Side-chain requirements of a minibinder for a bacterial VapC toxin

The site on this target, a VapC family toxin from a type II toxin-antitoxin system, posed a mixed chemical problem. Its largely helical surface placed leucines, alanines and a valine among arginines, a lysine and neutral polar groups. A binder had to cover the nonpolar patches without leaving the neighbouring charges and hydrogen-bonding groups unsatisfied.

Target sequence: MTALDTNLVVRLLVNDDPRQAARVVHLIQRERVFLPKTVLLECEWVLRHAYGLDRGVILGAFEKLLGLDHLTVEDGAAVEQALAWYAQGLDLADALHLASSQGASAFATFDLRLRRRARRLEAQPRVVAP

Starting binder, 83 residues: SEDDAELRRLAGIADDYAIIPAGTREGRREERRRIERLLEEARRRAGTEEGRRAVRRIEQALEIFDQKTEALHEIEDEEEREQ

Folding the sequences together gives this model.
Amino acid sequence: MTALDTNLVVRLLVNDDPRQAARVVHLIQRERVFLPKTVLLECEWVLRHAYGLDRGVILGAFEKLLGLDHLTVEDGAAVEQALAWYAQGLDLADALHLASSQGASAFATFDLRLRRRARRLEAQPRVVAP
Amino acid sequence: SEDDAELRRLAGIADDYAIIPAGTREGRREERRRIERLLEEARRRAGTEEGRRAVRRIEQALEIFDQKTEALHEIEDEEEREQ
């Protein structure tokens, strides 16, 4: 099973280099691939900042990618939850942090916007001030 | 509008084909025909700027699909020569 780095995923999703994108497609068709959570997070940042894509486009691309039979994502249940919160307006970093914190009773932050958004979404664990 | 929502749905389908084309040349030809039909329908329905953006998205997906499948064919041809 082969892990994908950020550049392979970006090439696949953006296709700004068709030959490199095709090599990634070819890899996925021949073997199982693994997507680290940190690569997924970096991909979102690159797509938003370097390519100017909006949240809806990025989310759609990630849903297609994660739906591939030959792809396994790290901590799939947490990633699925994080993407659901991302769809509702949470930054992906915040969503992944919360989704990865299910073993804790609370998530502490100085970020008042995160606390308000998490409360509105009834997200778990509860987001608190320190 | 309902047309705008349907056009966004059609664009999403075209994007799916463009991200991961079928594993066979025959399947890619069939997918291309499906994208062309999606584009034809989208052009008939578009009546707003939002709808026209969806049409452009389908056009871009077809271009990406063509670029990616051409590159796939080159890779496959290279592999056949090496075997």

All structures and binding outcomes reported here were model predictions, and none was measured experimentally.

The starting binder engaged the target through helix 1, the loop after it and helix 3. Binder Ile19, Ile20 and Pro21 rested on target Leu13, Leu12, Leu68 and Val25. In helix 3, binder Leu72 and Ile75 covered target Ala22 and His26, while Glu74, Glu78 and Glu79 paired with target arginines. Each variant was compared with the parent sequence, meaning the best design up to that point. All mutations were in the binder, and they were discarded unless stated otherwise.

(1) Threonine in place of Asp16, with lysine in place of Pro21, was flagged for a large loss of predicted affinity. In the parent, Asp16 of helix 1 lay against target Lys64, and loop residue Pro21 covered target Val25 while its backbone hydrogen-bonded to target Gln29. The variant could not be placed reliably. Replacing an acid and adding a lysine may have suited this basic surface poorly.

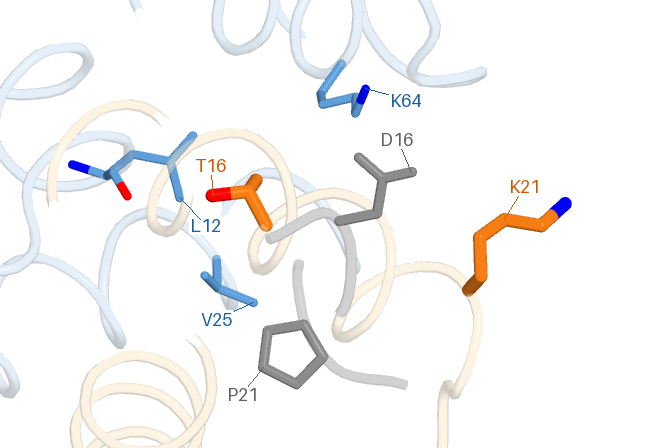
Thr16 and Lys21 laid onto the parent's pose near target Leu12, Val25 and Lys64, with old side chains gray, new ones orange and target residues blue. Dashes in these pictures mark polar contacts in a single prediction; the discussion ignores those that don't recur across predictions.

(2) The predicted outcome of phenylalanine in place of Asp16 and isoleucine in place of Lys68 was a much less stable complex. Lys68, in helix 3, had donated a hydrogen bond to the backbone of target Leu12 and leaned on target Asn15. No trustworthy pose emerged, but isoleucine cannot supply that bond, nor can phenylalanine complement the charge of target Lys64.

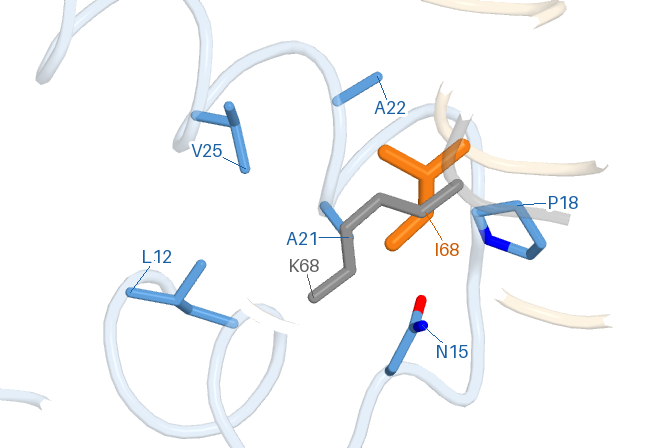
Isoleucine in place of Lys68, near target Leu12, Asn15 and Val25.

(3) Here asparagine in place of Asp16 and arginine in place of Lys68 lowered predicted binding. Arg68 kept the bond to the backbone of target Leu12, lay against that residue and added a hydrogen bond to target Asn15. Neutral Asn16, however, only grazed target Lys64. The contacts pointed to the missing acid as the likelier cause.

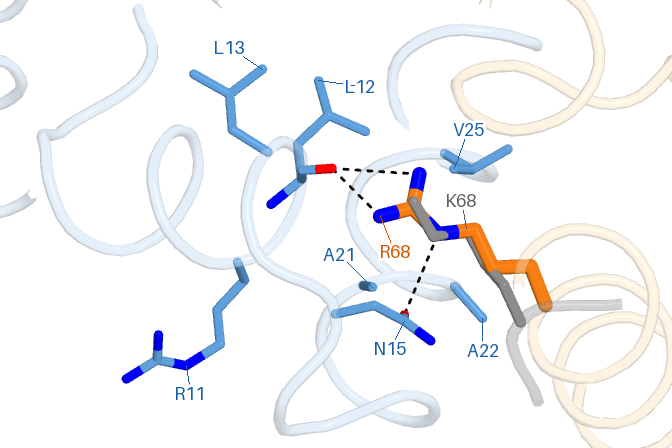
Arginine in place of Lys68, near target Leu12 and Asn15.

(4) Serine in place of Gly12, with arginine in place of Lys68, registered a gain in predicted affinity. Gly12, in helix 1, had no lasting target contact, whereas Ser12 hydrogen-bonded to target Lys64. Arg68 preserved the bond to the target Leu12 backbone and rested on target Ala21. These contacts apparently outweighed the separation of binder Ile19 from target Leu13 and the approach of the like-charged binder Arg57 to target Lys64. Both mutations entered the parent sequence.

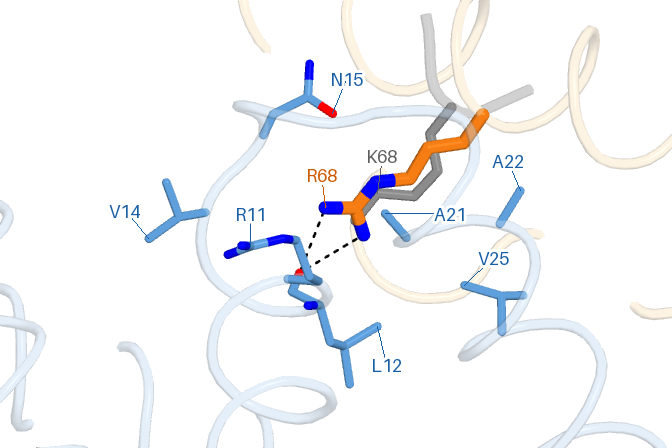
Arginine in place of Lys68, near target Leu12, Asn15 and Ala21.

(5) Glycine in place of Ser12 and phenylalanine in place of Asp16 strongly destabilized the modelled complex. In the new parent, these positions held target Lys64 by a hydrogen bond and a salt bridge, respectively. Gly12 hardly reached the lysine and Phe16 merely lay against it, so its charged tip lost two polar partners at once.

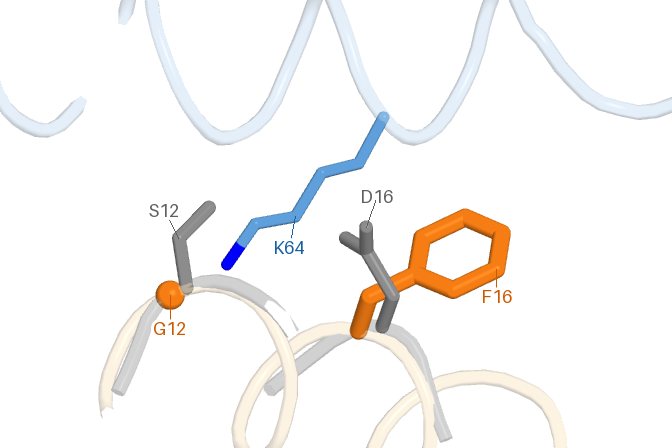
Glycine in place of Ser12 and phenylalanine in place of Asp16, beside target Lys64.

(6) With leucine in place of Asp16 and valine in place of Ile20, predicted binding fell. Leu16 exchanged the salt bridge to target Lys64 for simple packing, and binder Ser12 lost its bond there. In the loop, Val20 kept target Leu68 but traded target Leu12 for Ile28, while binder Gln67 left target Pro18. A new salt bridge from binder Asp15 to target Lys64 evidently did not compensate.

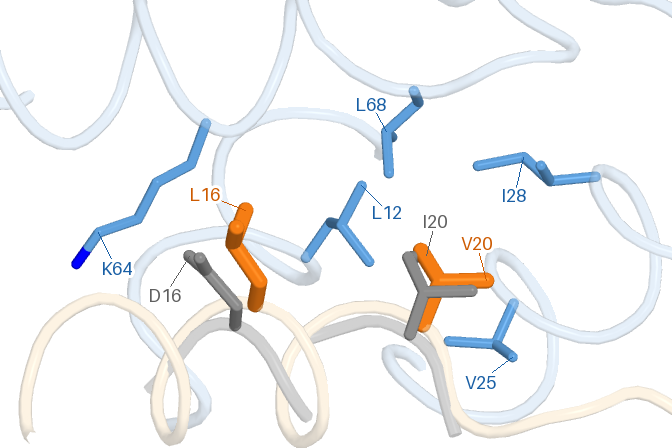
Leucine in place of Asp16 and valine in place of Ile20, near target Leu12, Ile28, Lys64 and Leu68.

(7) Glutamine in place of Ile19 and serine in place of Glu79 were flagged for a steep drop in predicted affinity. Ile19, in helix 1, had nestled against target Leu12 and Lys64, which the polar glutamine only brushed. Ser79, short and neutral, gave up the hydrogen bond to target His26 and the salt bridge to target Arg30. Binder Asp15 again paired with target Lys64 as Ser12 let go. Either mutation could have been costly.

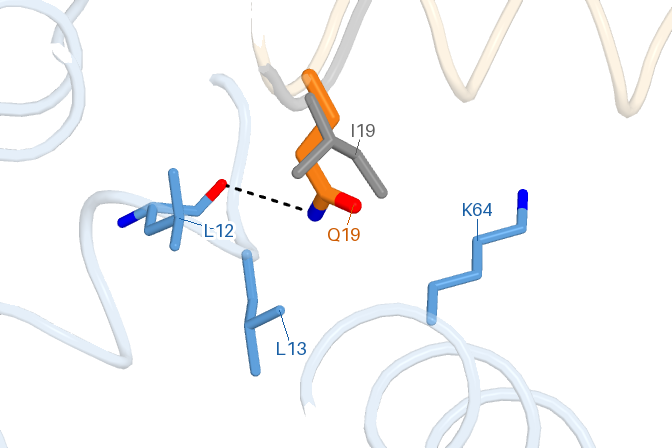
Glutamine in place of Ile19, near target Leu12, Leu13 and Lys64.

(8) The computed outcome of asparagine in place of Ala22 and valine in place of Arg28 was a far less stable complex. The loop backbone at position 22 lost its hydrogen bond to target Gln29, and Val28, in helix 2, lacked even the arginine's faint contact with that residue. Binder Ser12 lost its bond to target Lys64, and binder Leu72 left target Ala22 and Val25, suggesting a wider shift of the interface.

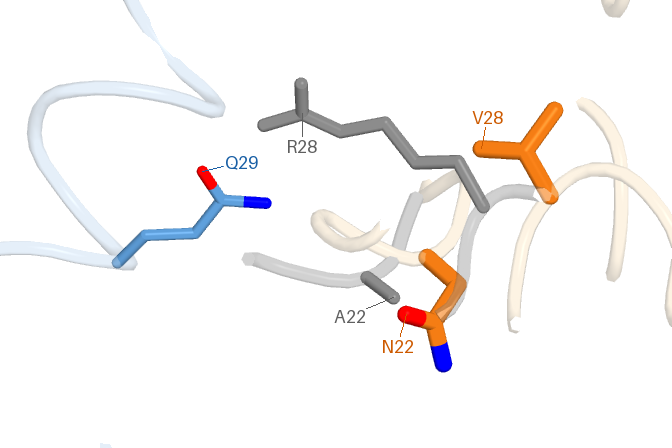
Asparagine in place of Ala22 and valine in place of Arg28, beside target Gln29.

(9) Here leucine in place of Ile19 and serine in place of Gly23 raised predicted binding. Leu19 maintained the nonpolar contact with target Leu12 and Lys64, and loop residue Ser23 settled against target Gln29, which glycine had scarcely reached. Binder Arg57 also no longer sat near target Lys64. Closer loop packing and reduced repulsion may both have helped, and the two mutations were carried forward.

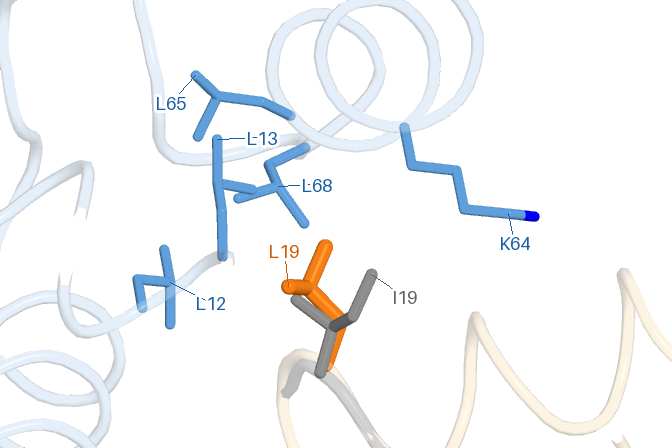
Leucine in place of Ile19, near target Leu12, Leu13 and Lys64.

(10) Tyrosine in place of Ser12, with glutamine in place of Arg68, registered a large loss of predicted affinity. In the parent, Ser12 bonded to target Lys64 through both backbone and side chain, and Arg68 bonded to target Asn15 and the Leu12 backbone. The variant's pose was too uncertain to interpret, although both of these polar anchors had been altered.

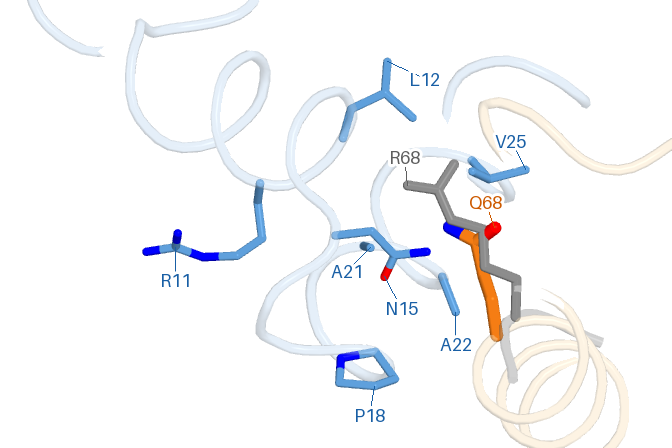
Glutamine in place of Arg68, near target Leu12 and Asn15.

(11) Aspartate in place of Arg68 and glutamine in place of Glu79 severely destabilized the predicted complex. Again no dependable pose was obtained. On chemical grounds, aspartate could not replace arginine as a donor to the target Leu12 carbonyl, and glutamine lacked the charge that had paired with target Arg30.

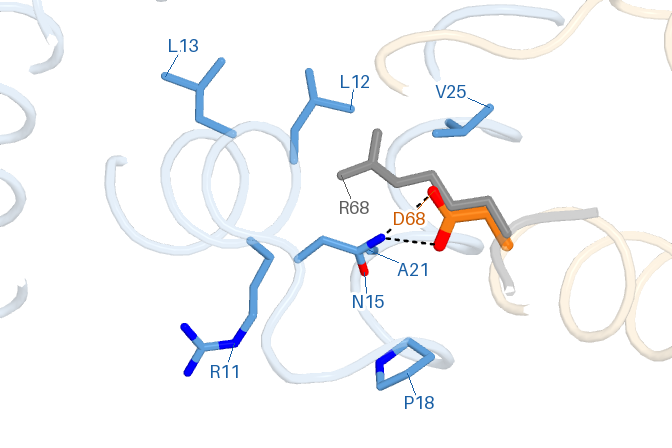
Aspartate in place of Arg68, near target Leu12 and Asn15.

(12) With phenylalanine in place of Asp15 and asparagine in place of Ile20, predicted binding fell sharply. Phe15, in helix 1, extended the aspartate's contact with target Lys64 to target Ala61. Ile20 had covered target Leu12, Val25, Ile28 and Leu68, but Asn20 retained only the last. Binder Phe65 and Arg68 gained packing, while Ser12, Ser23 and Gln67 each lost a contact. A polar amide probably suited the hydrophobic patch poorly.

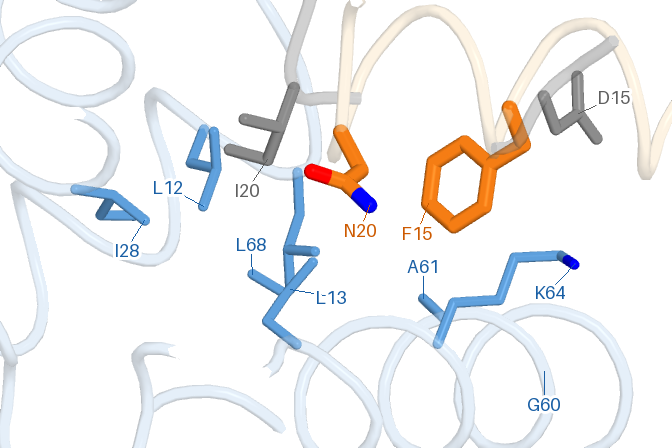
Phenylalanine in place of Asp15 and asparagine in place of Ile20, near target Leu12, Ile28, Ala61, Lys64 and Leu68.

(13) Phenylalanine in place of Arg68 and valine in place of Ala71 were flagged for a major decline in predicted affinity. Phe68 lay on target Asn15, Ala21 and Val25 but formed neither of the arginine's hydrogen bonds. Val71, in helix 3, pressed on target Arg19 and Ala22, which alanine had only skimmed. Binder Ser12 lost both bonds to target Lys64, and Ile20 left target Ile28. The added packing seemed a poor exchange for the polar contacts.

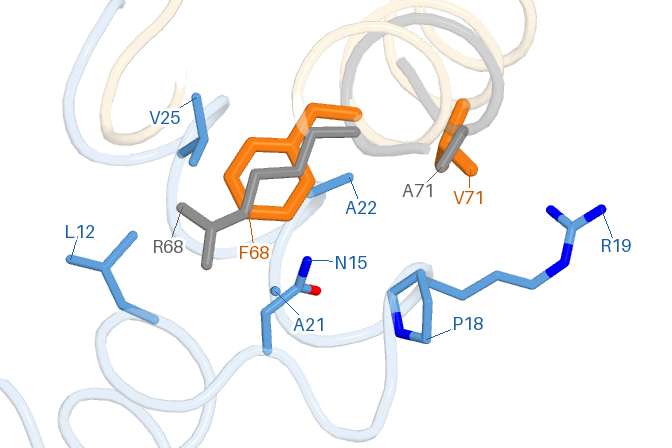
Phenylalanine in place of Arg68 and valine in place of Ala71, near target Asn15, Arg19, Ala21, Ala22 and Val25.

(14) The predicted outcome of methionine in place of Ile20 and glutamine in place of Glu31 was a more stable complex. Met20 stayed on target Val25, Ile28 and Leu68 but gave up target Leu12. Position 31, in helix 2, made no persistent target contact in either form. The flexible methionine may have fitted the patch better, but the contacts did not explain the gain. Both mutations joined the parent sequence.

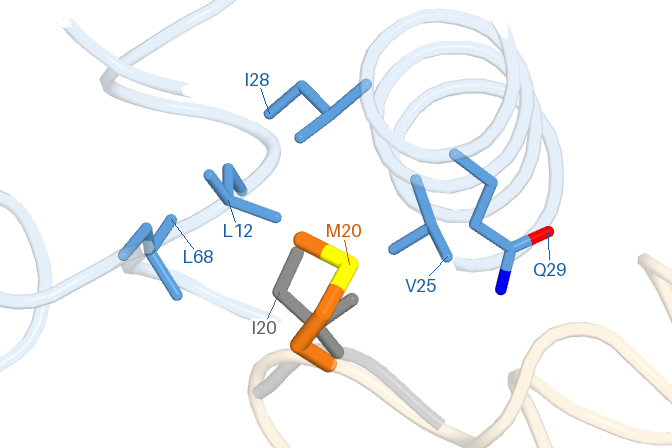
Methionine in place of Ile20, near target Leu12, Val25, Ile28 and Leu68.

(15) Here glutamine in place of Arg68 and serine in place of Leu72 greatly lowered predicted binding. Gln68 still bonded to target Asn15 and touched target Ala21 and Ala22, but lost the bond to the target Leu12 backbone. Leu72 had spanned target Ala22, Val25 and His26, a surface that serine was probably too small and polar to cover. Hydrogen bonds from binder Ala22 to target Gln29 and from binder Gln67 to target Asn15 also disappeared.

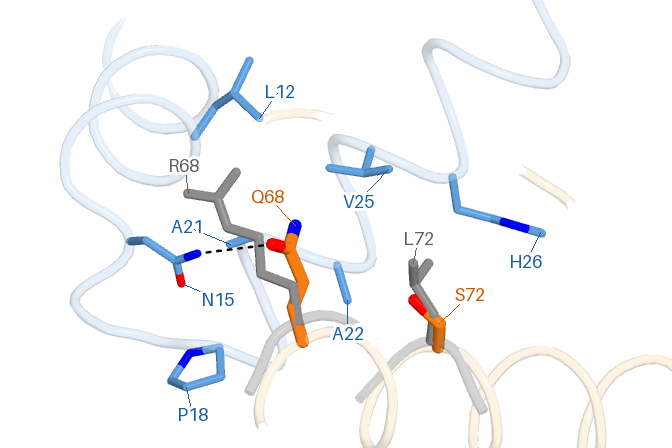
Glutamine in place of Arg68 and serine in place of Leu72, near target Leu12, Asn15, Ala22, Val25 and His26.

(16) Serine in place of Asp16, with asparagine in place of Glu78, registered a loss of predicted affinity. The two neutral side chains gave up salt bridges to target Lys64 and Arg23, respectively. Binder Ser12 lost its backbone bond, and binder Arg57 again approached target Lys64. Poorer charge complementarity was the likely explanation.

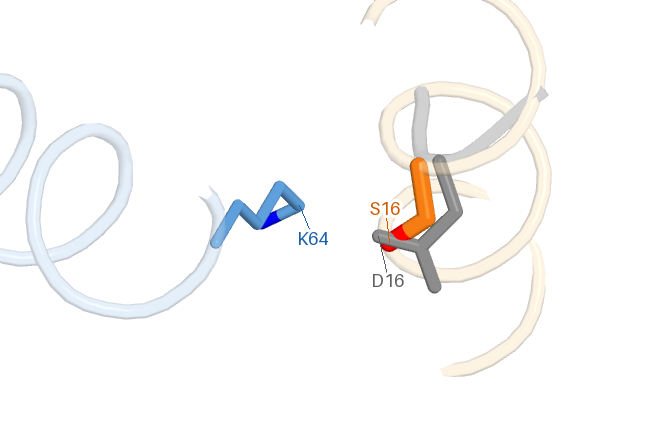
Serine in place of Asp16, beside target Lys64.

(17) Arginine in place of Ala22 and isoleucine in place of Ala71 strongly destabilized the modelled complex. Like asparagine before it, Arg22 lost the backbone bond to target Gln29. Ile71 made fuller contact than alanine with target Pro18, Arg19 and Ala22, yet binder Asp15, Ser23 and Arg68 all lost packing. The larger side chains may have held the two surfaces apart.

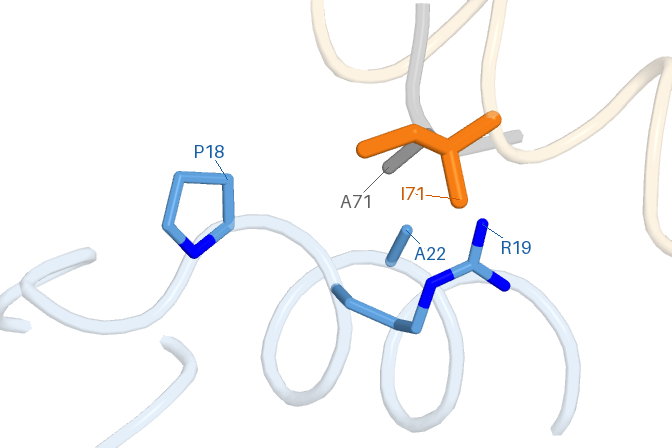
Isoleucine in place of Ala71, near target Pro18, Arg19 and Ala22.

(18) With glutamate in place of Asp16 and histidine in place of Ser23, predicted binding dropped steeply. Despite keeping the charge, Glu16 lost the salt bridge and only grazed target Lys64. His23 lay against target Gln29 as serine had. Binder Ser12 lost both bonds to target Lys64, and binder Arg68 its bond to target Asn15. Side-chain length therefore appeared to matter at position 16, although the histidine may have contributed.

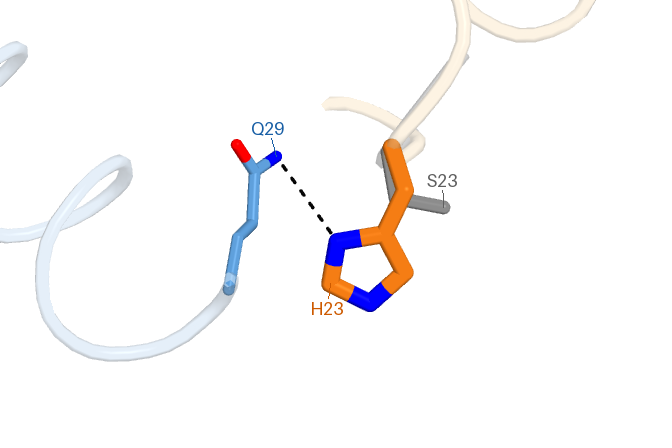
Histidine in place of Ser23 beside target Gln29, with the old binder laid onto the new pose.

(19) Tyrosine in place of Ser12 and histidine in place of Arg68 were flagged for a large loss of predicted affinity. Tyr12 kept the backbone bond to target Lys64 but replaced the side-chain bond with packing. His68 bonded to target Asn15 and lay on target Ala21, Ala22 and Val25, yet missed the target Leu12 backbone, presumably for lack of reach. Binder Leu19 gained contact with target Leu13, while binder Asp15, Gln67 and Leu72 each lost a contact.

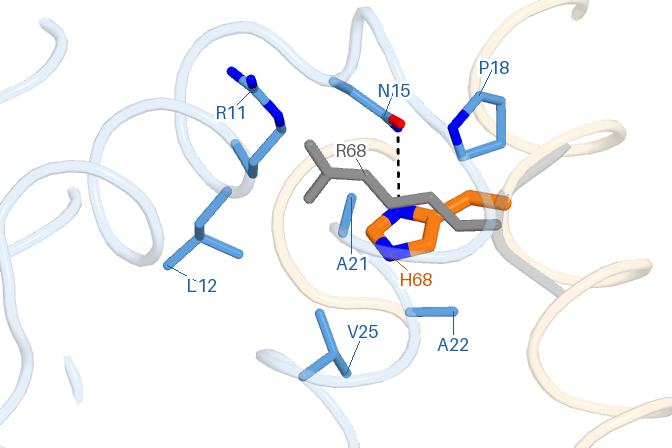
Histidine in place of Arg68, near target Leu12, Asn15, Ala21, Ala22 and Val25.

Variant 14 was the best design overall, with a confidently modelled interface and far better predicted binding than the start. It carried Ser12, Leu19, Met20, Ser23, Gln31 and Arg68. Because these mutations arrived in pairs, their individual contributions remained unresolved.

Final binder: SEDDAELRRLASIADDYALMPASTREGRREQRRRIERLLEEARRRAGTEEGRRAVRRIEQALEIFDQRTEALHEIEDEEEREQ

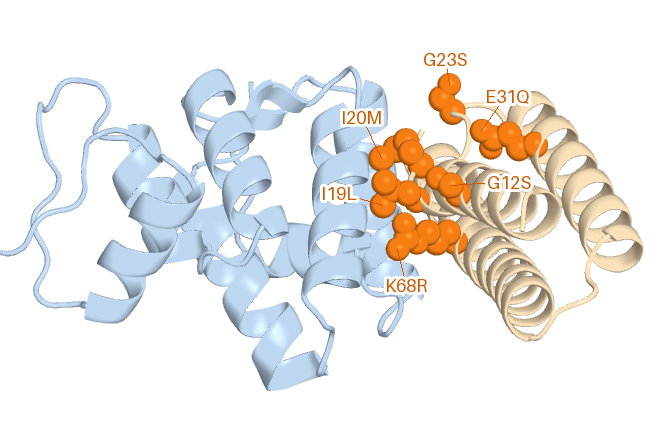
The whole final complex, with the target pale blue, the binder pale orange and side chains that differ from the start as orange spheres.

The predictions favored two polar anchors. One was a pair of short side chains, binder Ser12 and Asp16, holding target Lys64. Every variant that replaced Asp16 fared worse, even with glutamate, although each carried a second mutation. The other was a long, cationic donor at binder position 68, where only lysine and arginine were seen to bond to the target Leu12 backbone.

Around these anchors, the models favored nonpolar side chains: binder Leu19 on target Leu12 and Lys64, Met20 on target Val25, Ile28 and Leu68, and Leu72 and Ile75 over target Ala22 and His26. The compact binder loop of Pro21, Ala22 and Ser23 engaged target Gln29, while binder Glu78 and Glu79 paired with target Arg23 and Arg30. The predictions argued against removing these acids, placing polar residues at binder positions 19, 20 or 72, or adding bulk at 12, 22 or 71. Extra packing did not rescue variants that sacrificed an anchor.